The target is an HTH LytTR-type domain-containing protein from Arcticibacterium luteifluviistationis.

Target sequence: MKILNQPKFLNQTEPSMISHLQASSNYTVLTMKNGKKLISAYHLKTFEILFSDEDFIRINRANLVNSSFIKRTVLSDHGIYIQLKNKEEILIPRRRKAMLQEKYPNLFTTSQTTL

Starting binder sequence: DLIKELKSYVKKIEKLLKEFGKDPKKARLAAKMVYNEFEENELFPKDPKEEPKVDLDGFPKDEQKEIKKLIKKAWKAFKKFINKFKALEKVAKQ

Backbone model:
């Protein structure tokens, strides 16, 4: 197993404090559970690897989400999305549904998130 | 690229702030388009009281001072823009 260089802010930040991470061009925006924003030079993929043993779910190309911050999964005629506890909505792409359903089956039940 | 994006945000906002003084009706439409762009981007919080923090680790050392300056400049411009835009939207609802 290869140990990656860790962003310095993680010395003072536990992964459990993060609600979600969003990829941008050459940086990542982390949103903390208390609503504060942190800009990091590391790519989203780096965080996905670093947090592989944590309860984070890569919902789509741009979003890595702490499952503890997911309020519910919504199934609609227009698609499937997750709703975060801060009311933000993140689309589940059609191509990722099958894999996410297999790996995280509780994500797709009507009773998985707090209704 | 963060530096390019911050420079672009500042330029867009400063242009809009000038236009608010010249032609408020025309500026409102352009401002709404930019506001929607910012709402889709999580870089700046919707509450103007909280400046984003930056972990400079991993950015090129010769860019770190400029990134800190641009974050402050973009944040100042963003706060001015949001306050003016919300004021314009309030009047338009009347």
């Amino acid at each position: 197993m290869k140990i990656l260089n860790q962003p310095k802010f993680l010395n003072q930040t536990e992964p459990s404090m993060i609600s979600h991470l969003q990829a941008s061009s050459n940086y990542t925006v982390l949103t903390m559970k208390n609503g504060k924003k942190l800009i990091s030079a590391y790519h989203l993929k780096t965080f996905e690897i670093l947090f592989s043993d944590e309860d984070f779910i890569r919902i789509n190309r741009a979003n890595l989400v702490n499952s503890s911050f997911i309020k519910r999964t919504v199934l609609s005629d227009h698609g499937i999305y997750i709703q975060l506890k801060n009311k933000e909505e993140i689309l589940i792409p059609r191509r990722r549904k099958a894999m996410l359903q297999e790996k995280y089956p509780n994500l797709f039940t009507t009773s998985q998130t707090t209704l | 690229d963060l530096i390019k994006e911050l420079k672009s945000y500042v330029k867009k906002i400063e242009k809009l702030l000038k236009e608010f003084g010249k032609d408020p009706k025309k500026a409102r439409l352009a401002a709404k388009m930019v506001y929607n762009e910012f709402e889709e981007n999580e870089l700046f919080p919707k509450d103007p009281k909280e400046e984003p923090k930056v972990d400079l680790d991993g950015f090129p050392k010769d860019e770190q001072k400029e990134i800190k300056k641009l974050i402050k400049k973009a944040w100042k411009a963003f706060k001015k823009f949001i306050n003016k835009f919300k004021a314009l939207e309030k009047v338009a609802k009347q």

All structures and binding effects described here are inferred by computation, not observed in experiments.

The first design, p.Leu43Tyr + p.Glu50Asp + p.Asp55Glu, alters binder loop residues. Leu43 rests on target Ile39, Glu50 grazes target Lys36, and Asp55 lies against target Phe9 while pairing backbones with Ile39. With these edits, the binder is predicted to bind less tightly. Glu55 leaves Phe9 for target Leu38 and a salt bridge with Lys36, Tyr43 stays on Ile39, and Asp50 makes no lasting contact. The new bridge may not repay contacts lost elsewhere.

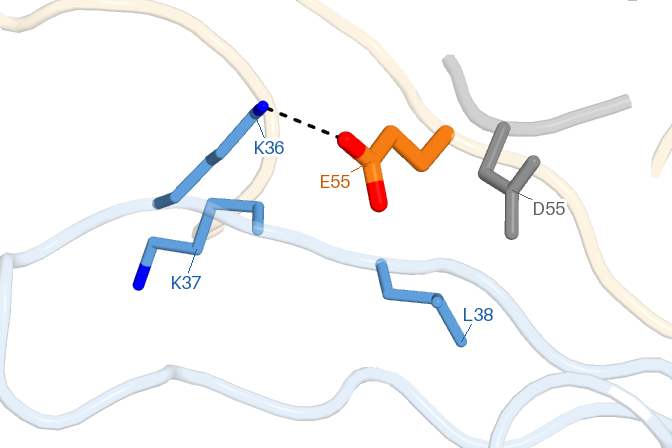
p.Asp55Glu near target Lys36, Lys37 and Leu38, with the old binder laid onto the new pose (old side chain gray, new orange, target residues blue). Throughout, dashed lines are the polar contacts of just the one model drawn; the text counts only contacts that most of the models share.

In p.Asp1Gly + p.Glu42Met + p.Asp55Asn, binder Asp55 changes along with Asp1, which makes a backbone hydrogen bond to target Ser25, and loop residue Glu42. That glutamate bonds to target His20 and Lys37 and touches Gln22, but sits near the like charge of Glu88. For this variant, predicted binding deteriorates sharply. No reliable complex emerges, so contacts cannot explain the result.

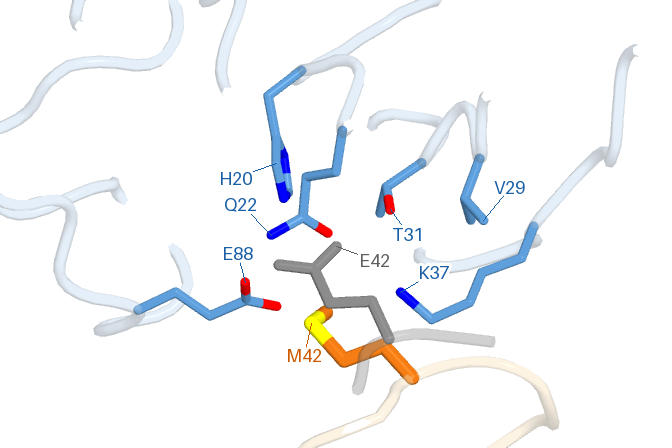
p.Glu42Met with target His20, Gln22, Val29, Lys37 and Glu88.

The design p.Asp1Trp + p.Leu43Met + p.Asp57Asn reaches binder loop residue Asp57, which nestles against target Lys8 and Tyr42, hydrogen bonding to the former's backbone and to the latter. Introduced together, the edits are predicted to impair binding severely. Trp1 lies on target Ser25 and Asn26, and Met43 on Tyr27 and Ile39, but Asn57 merely touches Lys8. Exchanging a carboxylate for a neutral amide may cost more than the added packing returns.

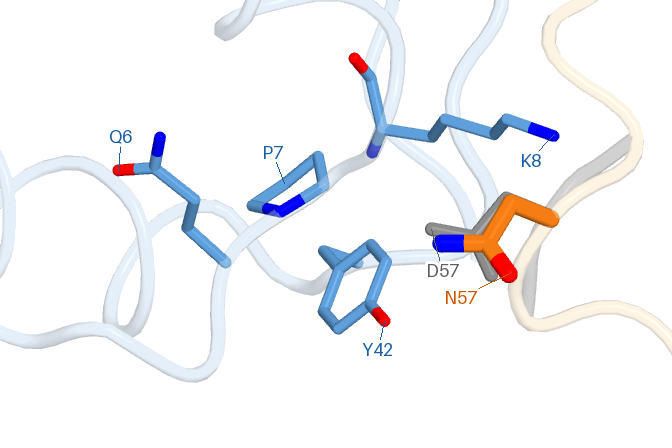
p.Asp57Asn with target Gln6, Pro7, Lys8 and Tyr42.

That edit recurs in p.Glu5Ala + p.Glu40Asp + p.Asp57Asn. Glu5, in the binder's first helix, hydrogen bonds to target Ser25 and Tyr27, while Glu40, in the second, has no stable partner. Carrying these edits, the binder is modelled as weaker than the parent sequence. Asp40 remains unengaged and Ala5 only brushes Tyr27. Asn57 keeps the bond to target Tyr42 but loses that to the Lys8 backbone. Missing polar contacts at either site could be responsible.

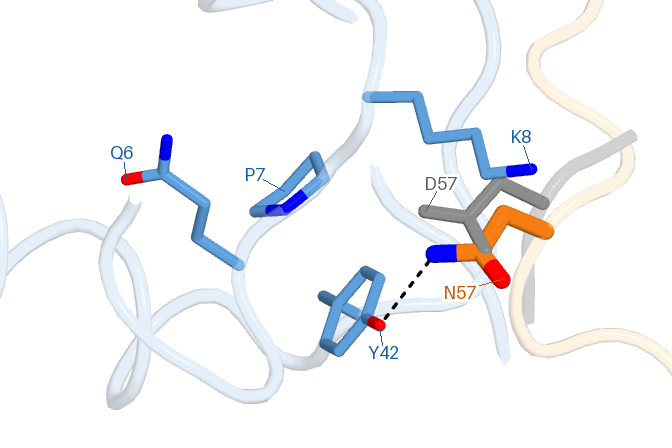
p.Asp57Asn beside target Lys8 and Tyr42, with Gln6 and Pro7.

Besides binder Glu42, p.Glu42Gln + p.Lys53Glu + p.Phe59Val changes loop residues Lys53, which pairs backbones with target Lys37 and Ile39, and Phe59, which covers target Ser40 and Ala41. If these edits are made, the binder is expected to bind far worse. Its placement becomes too uncertain to trace the loss to any edit.

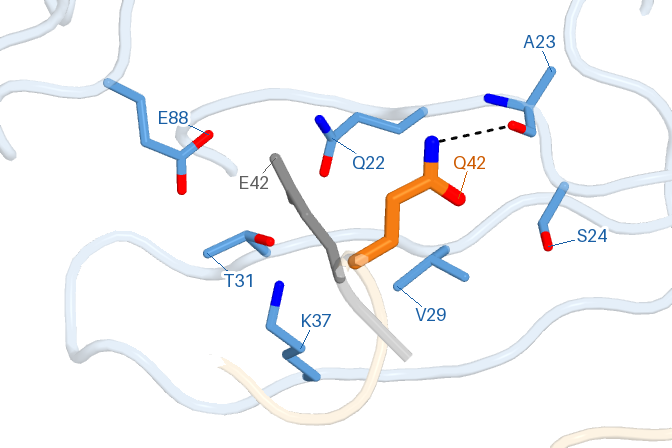
p.Glu42Gln with target Gln22, Val29, Lys37 and Glu88 among its neighbors.

The design p.Asp1Thr + p.Glu42Pro + p.Lys53Asp revisits the binder's contact with target Ser25, its acid near Glu88 and its lysine along the target strand. The prediction is a gain in affinity. Thr1 touches target Asn26. Pro42 sits on target Gln22 and Val29, keeping a backbone bond to Lys37. Asp53 retains the backbone pairing, meets target Leu38 and forms a salt bridge with Lys36, as binder Glu50 now does. Removing an acid near Glu88 and placing one near Lys36 plausibly improves the charge match, though neither effect is isolated. This becomes the parent sequence.

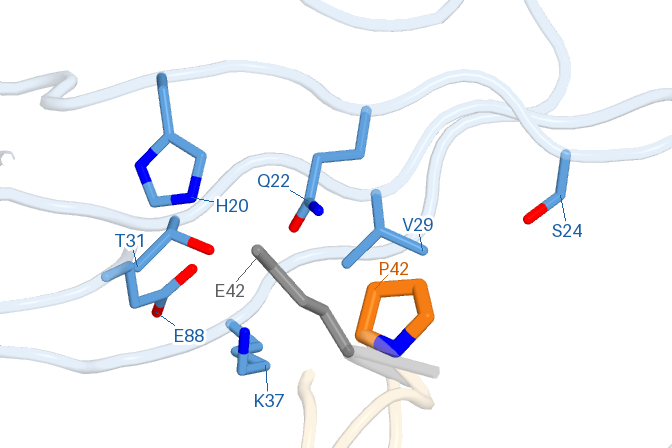
p.Glu42Pro with target Gln22, Val29, Lys37 and Glu88 among the residues drawn.

In p.Leu2Ala + p.Asp57Leu + p.Gly58Trp, binder Leu2 starts against target Tyr27, Asp57 bonded to Lys8 and Tyr42, and Gly58 just within reach of Ala41. With these edits, the binder is predicted to bind much less tightly. No dependable pose is found. Leucine cannot reproduce aspartate's side-chain hydrogen bonds and tryptophan may crowd the loop, but these are conjectures.

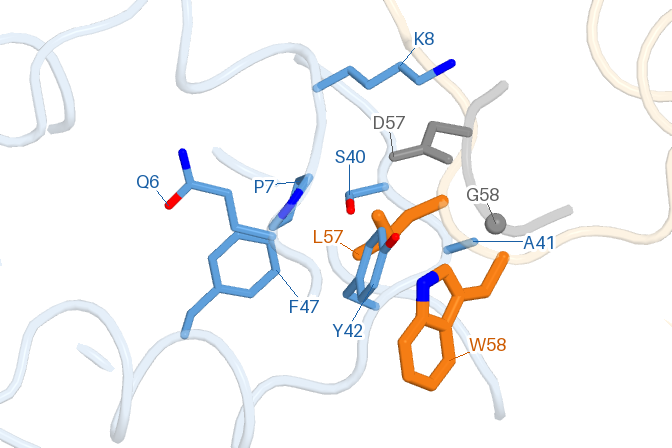
p.Asp57Leu and p.Gly58Trp laid onto the earlier design's pose, near target Lys8, Ala41 and Tyr42.

Next, p.Pro42Ser + p.Glu51Arg + p.Phe59Ser alters binder Pro42, on target Gln22 and Val29; Glu51, with a backbone bond to Lys36; and Phe59, which now spans Tyr27, Ile39, Ser40 and Ala41. For this variant, computed binding deteriorates greatly. Arg51 keeps its bond, and Ser42 touches Val29 and bonds to Lys37, but Ser59 scarcely reaches Ala41. Losing the broad aromatic surface is a likely contributor.

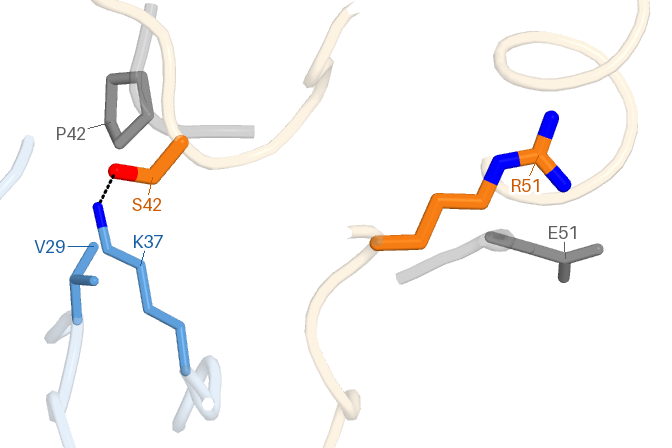
p.Pro42Ser and p.Glu51Arg with target Val29 and Lys37, the old binder laid onto the new pose.

The single edit p.Asp53Tyr replaces the binder residue that bridges to target Lys36, touches Leu38 and pairs with the strand. It is predicted to have little or no effect on binding. Tyr53 gives up the salt bridge but keeps Leu38 and the backbone bonds to Lys37 and Ile39. The bridge therefore seems dispensable, or the ring's packing compensates. The parent sequence keeps Asp53.

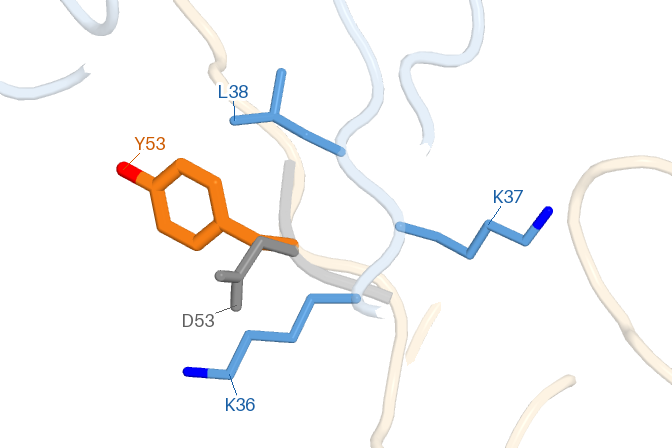
p.Asp53Tyr with target Lys36, Lys37 and Leu38.

The design p.Leu43Trp + p.Val54Leu + p.Asp55Tyr enlarges binder residues around target Ile39. Leu43 touches it along with Tyr27 and Val29, Val54 leans on it, and Asp55 pairs with its backbone while bonding to that of Phe9. Carrying these edits, the binder is modelled as much weaker than the parent sequence. Leu54 stays on Ile39, but Trp43 makes only glancing contact. Tyr55 lies on Phe9 and Leu38 without the Phe9 hydrogen bond. The extra bulk may fit poorly here.

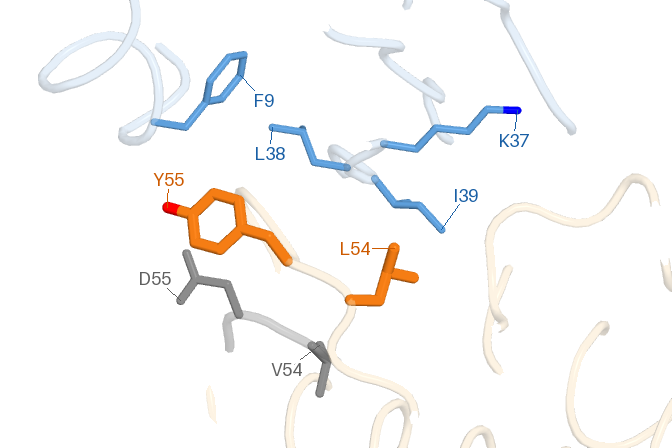
p.Asp55Tyr and p.Val54Leu with target Phe9, Lys37, Leu38 and Ile39, the old binder laid onto the new pose.

In p.Leu43Ser + p.Glu51Gln + p.Asp55Thr, binder Leu43 and Asp55 change again, alongside Glu51 and its backbone link to target Lys36. If these edits are made, the binder is expected to bind worse. Ser43 hardly reaches leucine's former partners, Gln51 disengages, and Thr55 pairs with the target strand but leaves Phe9 for Leu38. Serine is probably too small and polar for the patch at Tyr27, Val29 and Ile39.

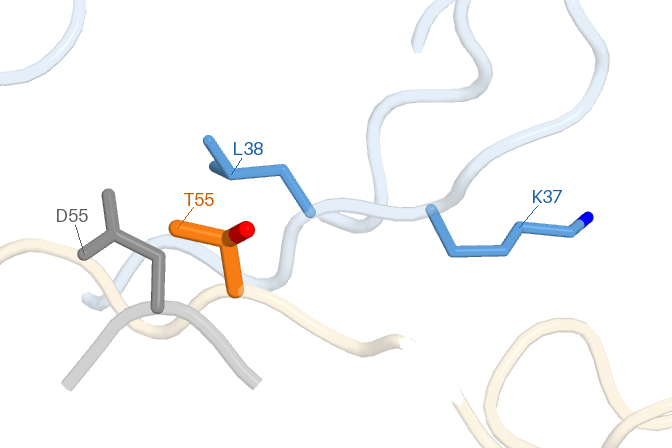
p.Asp55Thr with target Lys37 and Leu38, the old binder laid onto the new pose.

The design p.Thr1Ser + p.Val54Leu + p.Asp57Ala changes the binder's contacts with target Asn26, with Ile39, and with Lys8 and Tyr42, respectively. A large loss of affinity is predicted. Ser1 makes a backbone bond to target Ser25, and Ala57 has no lasting contact. Leu54 remains on Ile39, but binder Phe59 and Ile71 come off it. Both the missing carboxylate and crowding by leucine could contribute.

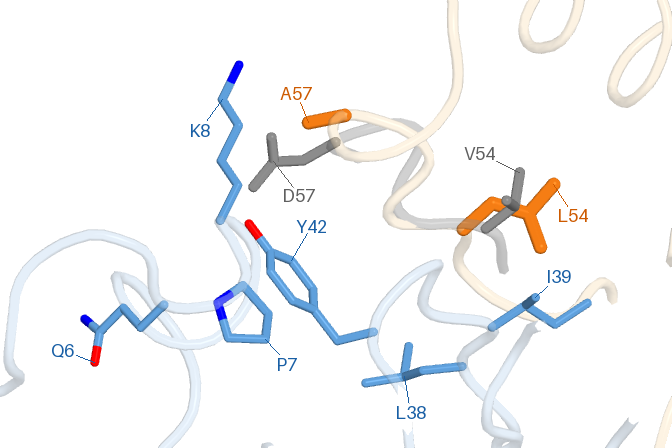
p.Asp57Ala and p.Val54Leu with target Lys8, Leu38, Ile39 and Tyr42 among the residues drawn.

In p.Leu2Met + p.Pro42Gln + p.Ile71Leu, the binder's Leu2 begins on target Tyr27, Pro42 on Gln22 and Val29, and Ile71, from the third helix, on Ile39. With these edits, the binder is predicted to bind less tightly. Met2 and Leu71 both touch Ile39, and Gln42 adds hydrogen bonds to target Lys37 and Glu88. However, Gln42 and binder Leu43 lose Val29, suggesting that proline's rigidity helps seat the loop.

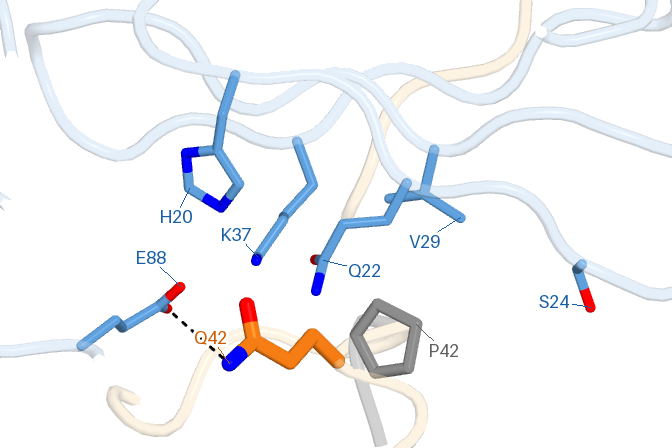
p.Pro42Gln with target Gln22, Val29, Lys37 and Glu88 among its neighbors.

The design p.Thr1Ser + p.Glu5Asp + p.Lys46Gln alters binder Thr1, against target Asn26; Glu5, bonded to Ser25 and Tyr27; and loop residue Lys46, which has no consistent partner. For this variant, predicted binding improves. Ser1 makes a backbone bond to Ser25, Asp5 still touches and bonds to Tyr27, and Gln46 stays free. The contacts offer no clear explanation, although one less positive charge may suit the lysine-bearing target strand. All three edits pass into the parent sequence.

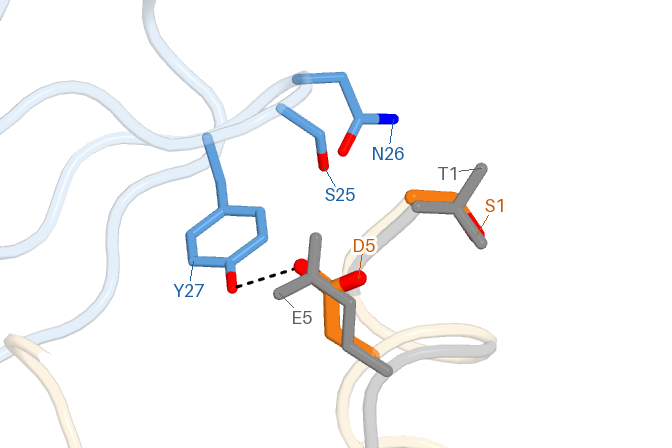
p.Glu5Asp and p.Thr1Ser with target Ser25, Asn26 and Tyr27.

Next, p.Glu50Leu + p.Phe59Arg + p.Ile71Met replaces binder Glu50, salt-bridged to target Lys36; Phe59, on Tyr27, Ser40 and Ala41; and Ile71, on Ile39. Together they are predicted to impair binding heavily. Met71 keeps its contact, while Leu50 shifts to target Gly35. Arg59 touches Ala41 and bonds to its backbone and that of Asn26, but leaves Tyr27 and Ser40. These polar bonds apparently cannot offset the lost packing and salt bridge.

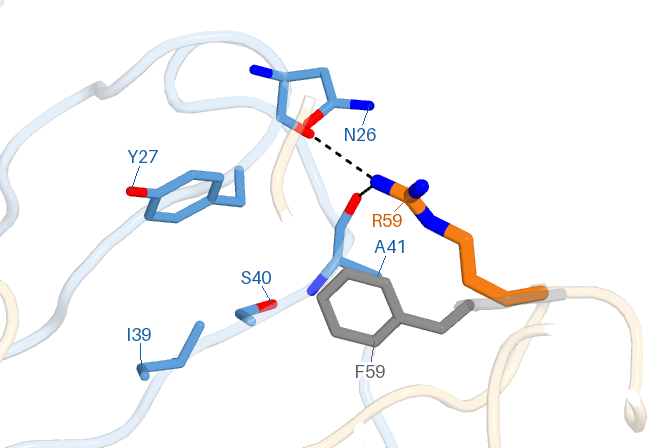
p.Phe59Arg with target Asn26, Tyr27, Ile39, Ser40 and Ala41.

The same binder Glu50 and Phe59 contacts are involved in p.Pro42Ala + p.Glu50Leu + p.Phe59Met, together with Pro42's seat on target Gln22 and Val29. Carrying these edits, the binder is modelled as far weaker than the parent sequence. Ala42 only skims target Val29 and Lys37, Leu50 touches Gly35 and Lys36 without a charge to pair, and Met59 retains just Ala41. A flexible nonpolar chain seems a poor substitute for the ring, though the other edits may share the cost.

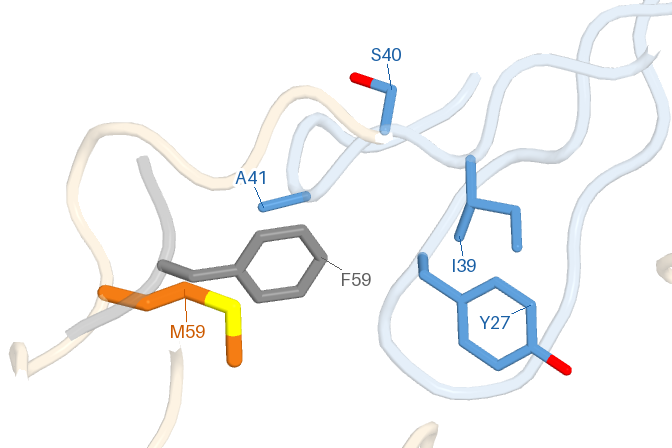
p.Phe59Met with target Tyr27, Ile39, Ser40 and Ala41.

The single edit p.Pro45Lys changes a binder loop residue resting on target Lys37. If it is made, the binder is expected to bind better. Lys45 forms a salt bridge with target Glu88, while binder Pro48 and Pro52 take up contact with Lys37. The gain belongs to this edit, probably because it supplies an opposite charge while the loop still covers Lys37. It is retained.

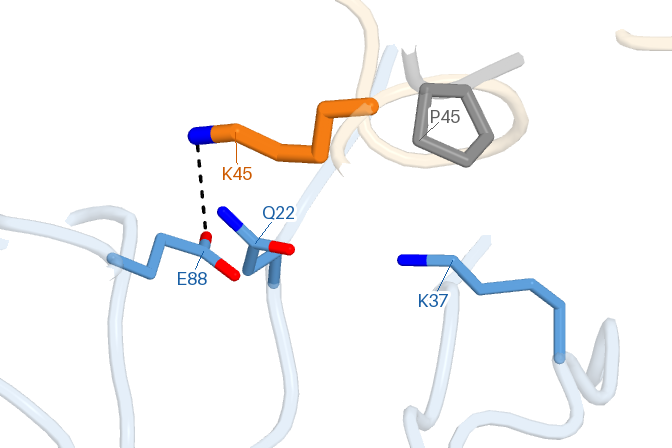
p.Pro45Lys with target Gln22, Lys37 and Glu88.

The best design overall is thus p.Asp1Ser + p.Glu5Asp + p.Glu42Pro + p.Pro45Lys + p.Lys46Gln + p.Lys53Asp. It has a confidently modelled interface and is predicted to bind far better than the starting binder.

Final binder sequence: SLIKDLKSYVKKIEKLLKEFGKDPKKARLAAKMVYNEFEENPLFKQDPKEEPDVDLDGFPKDEQKEIKKLIKKAWKAFKKFINKFKALEKVAKQ

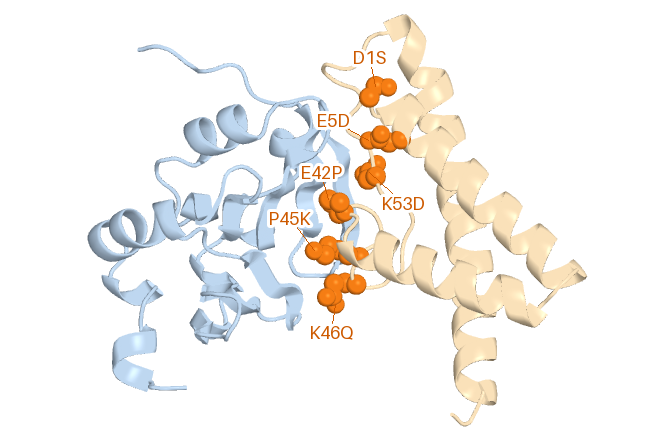
The final complex, with the target pale blue, the binder pale orange and side chains that differ from the start as orange spheres.

Against this target, the predictions favor a loop whose residues 53 and 55 pair backbones with the strand at target Lys37 and Ile39, while binder Leu2, Leu43, Val54, Phe59 and Ile71 gather around Ile39. Position 53 accepts aspartate or tyrosine. Position 42 appears best served by proline against target Gln22 and Val29. Short acids suit binder position 5 at target Tyr27, position 55 at Phe9, and position 57 at Lys8 and Tyr42. Charges are best matched locally, with binder Glu50 facing target Lys36 and, as a single edit supports, binder Lys45 facing target Glu88.

The predictions disfavor removing the carboxylate at binder position 57 or the ring at 59, replacing Asp55 or Glu50, enlarging Val54, and making Leu43 much larger or smaller. Those edits always come with others, so the warnings rest on recurring patterns rather than isolated effects.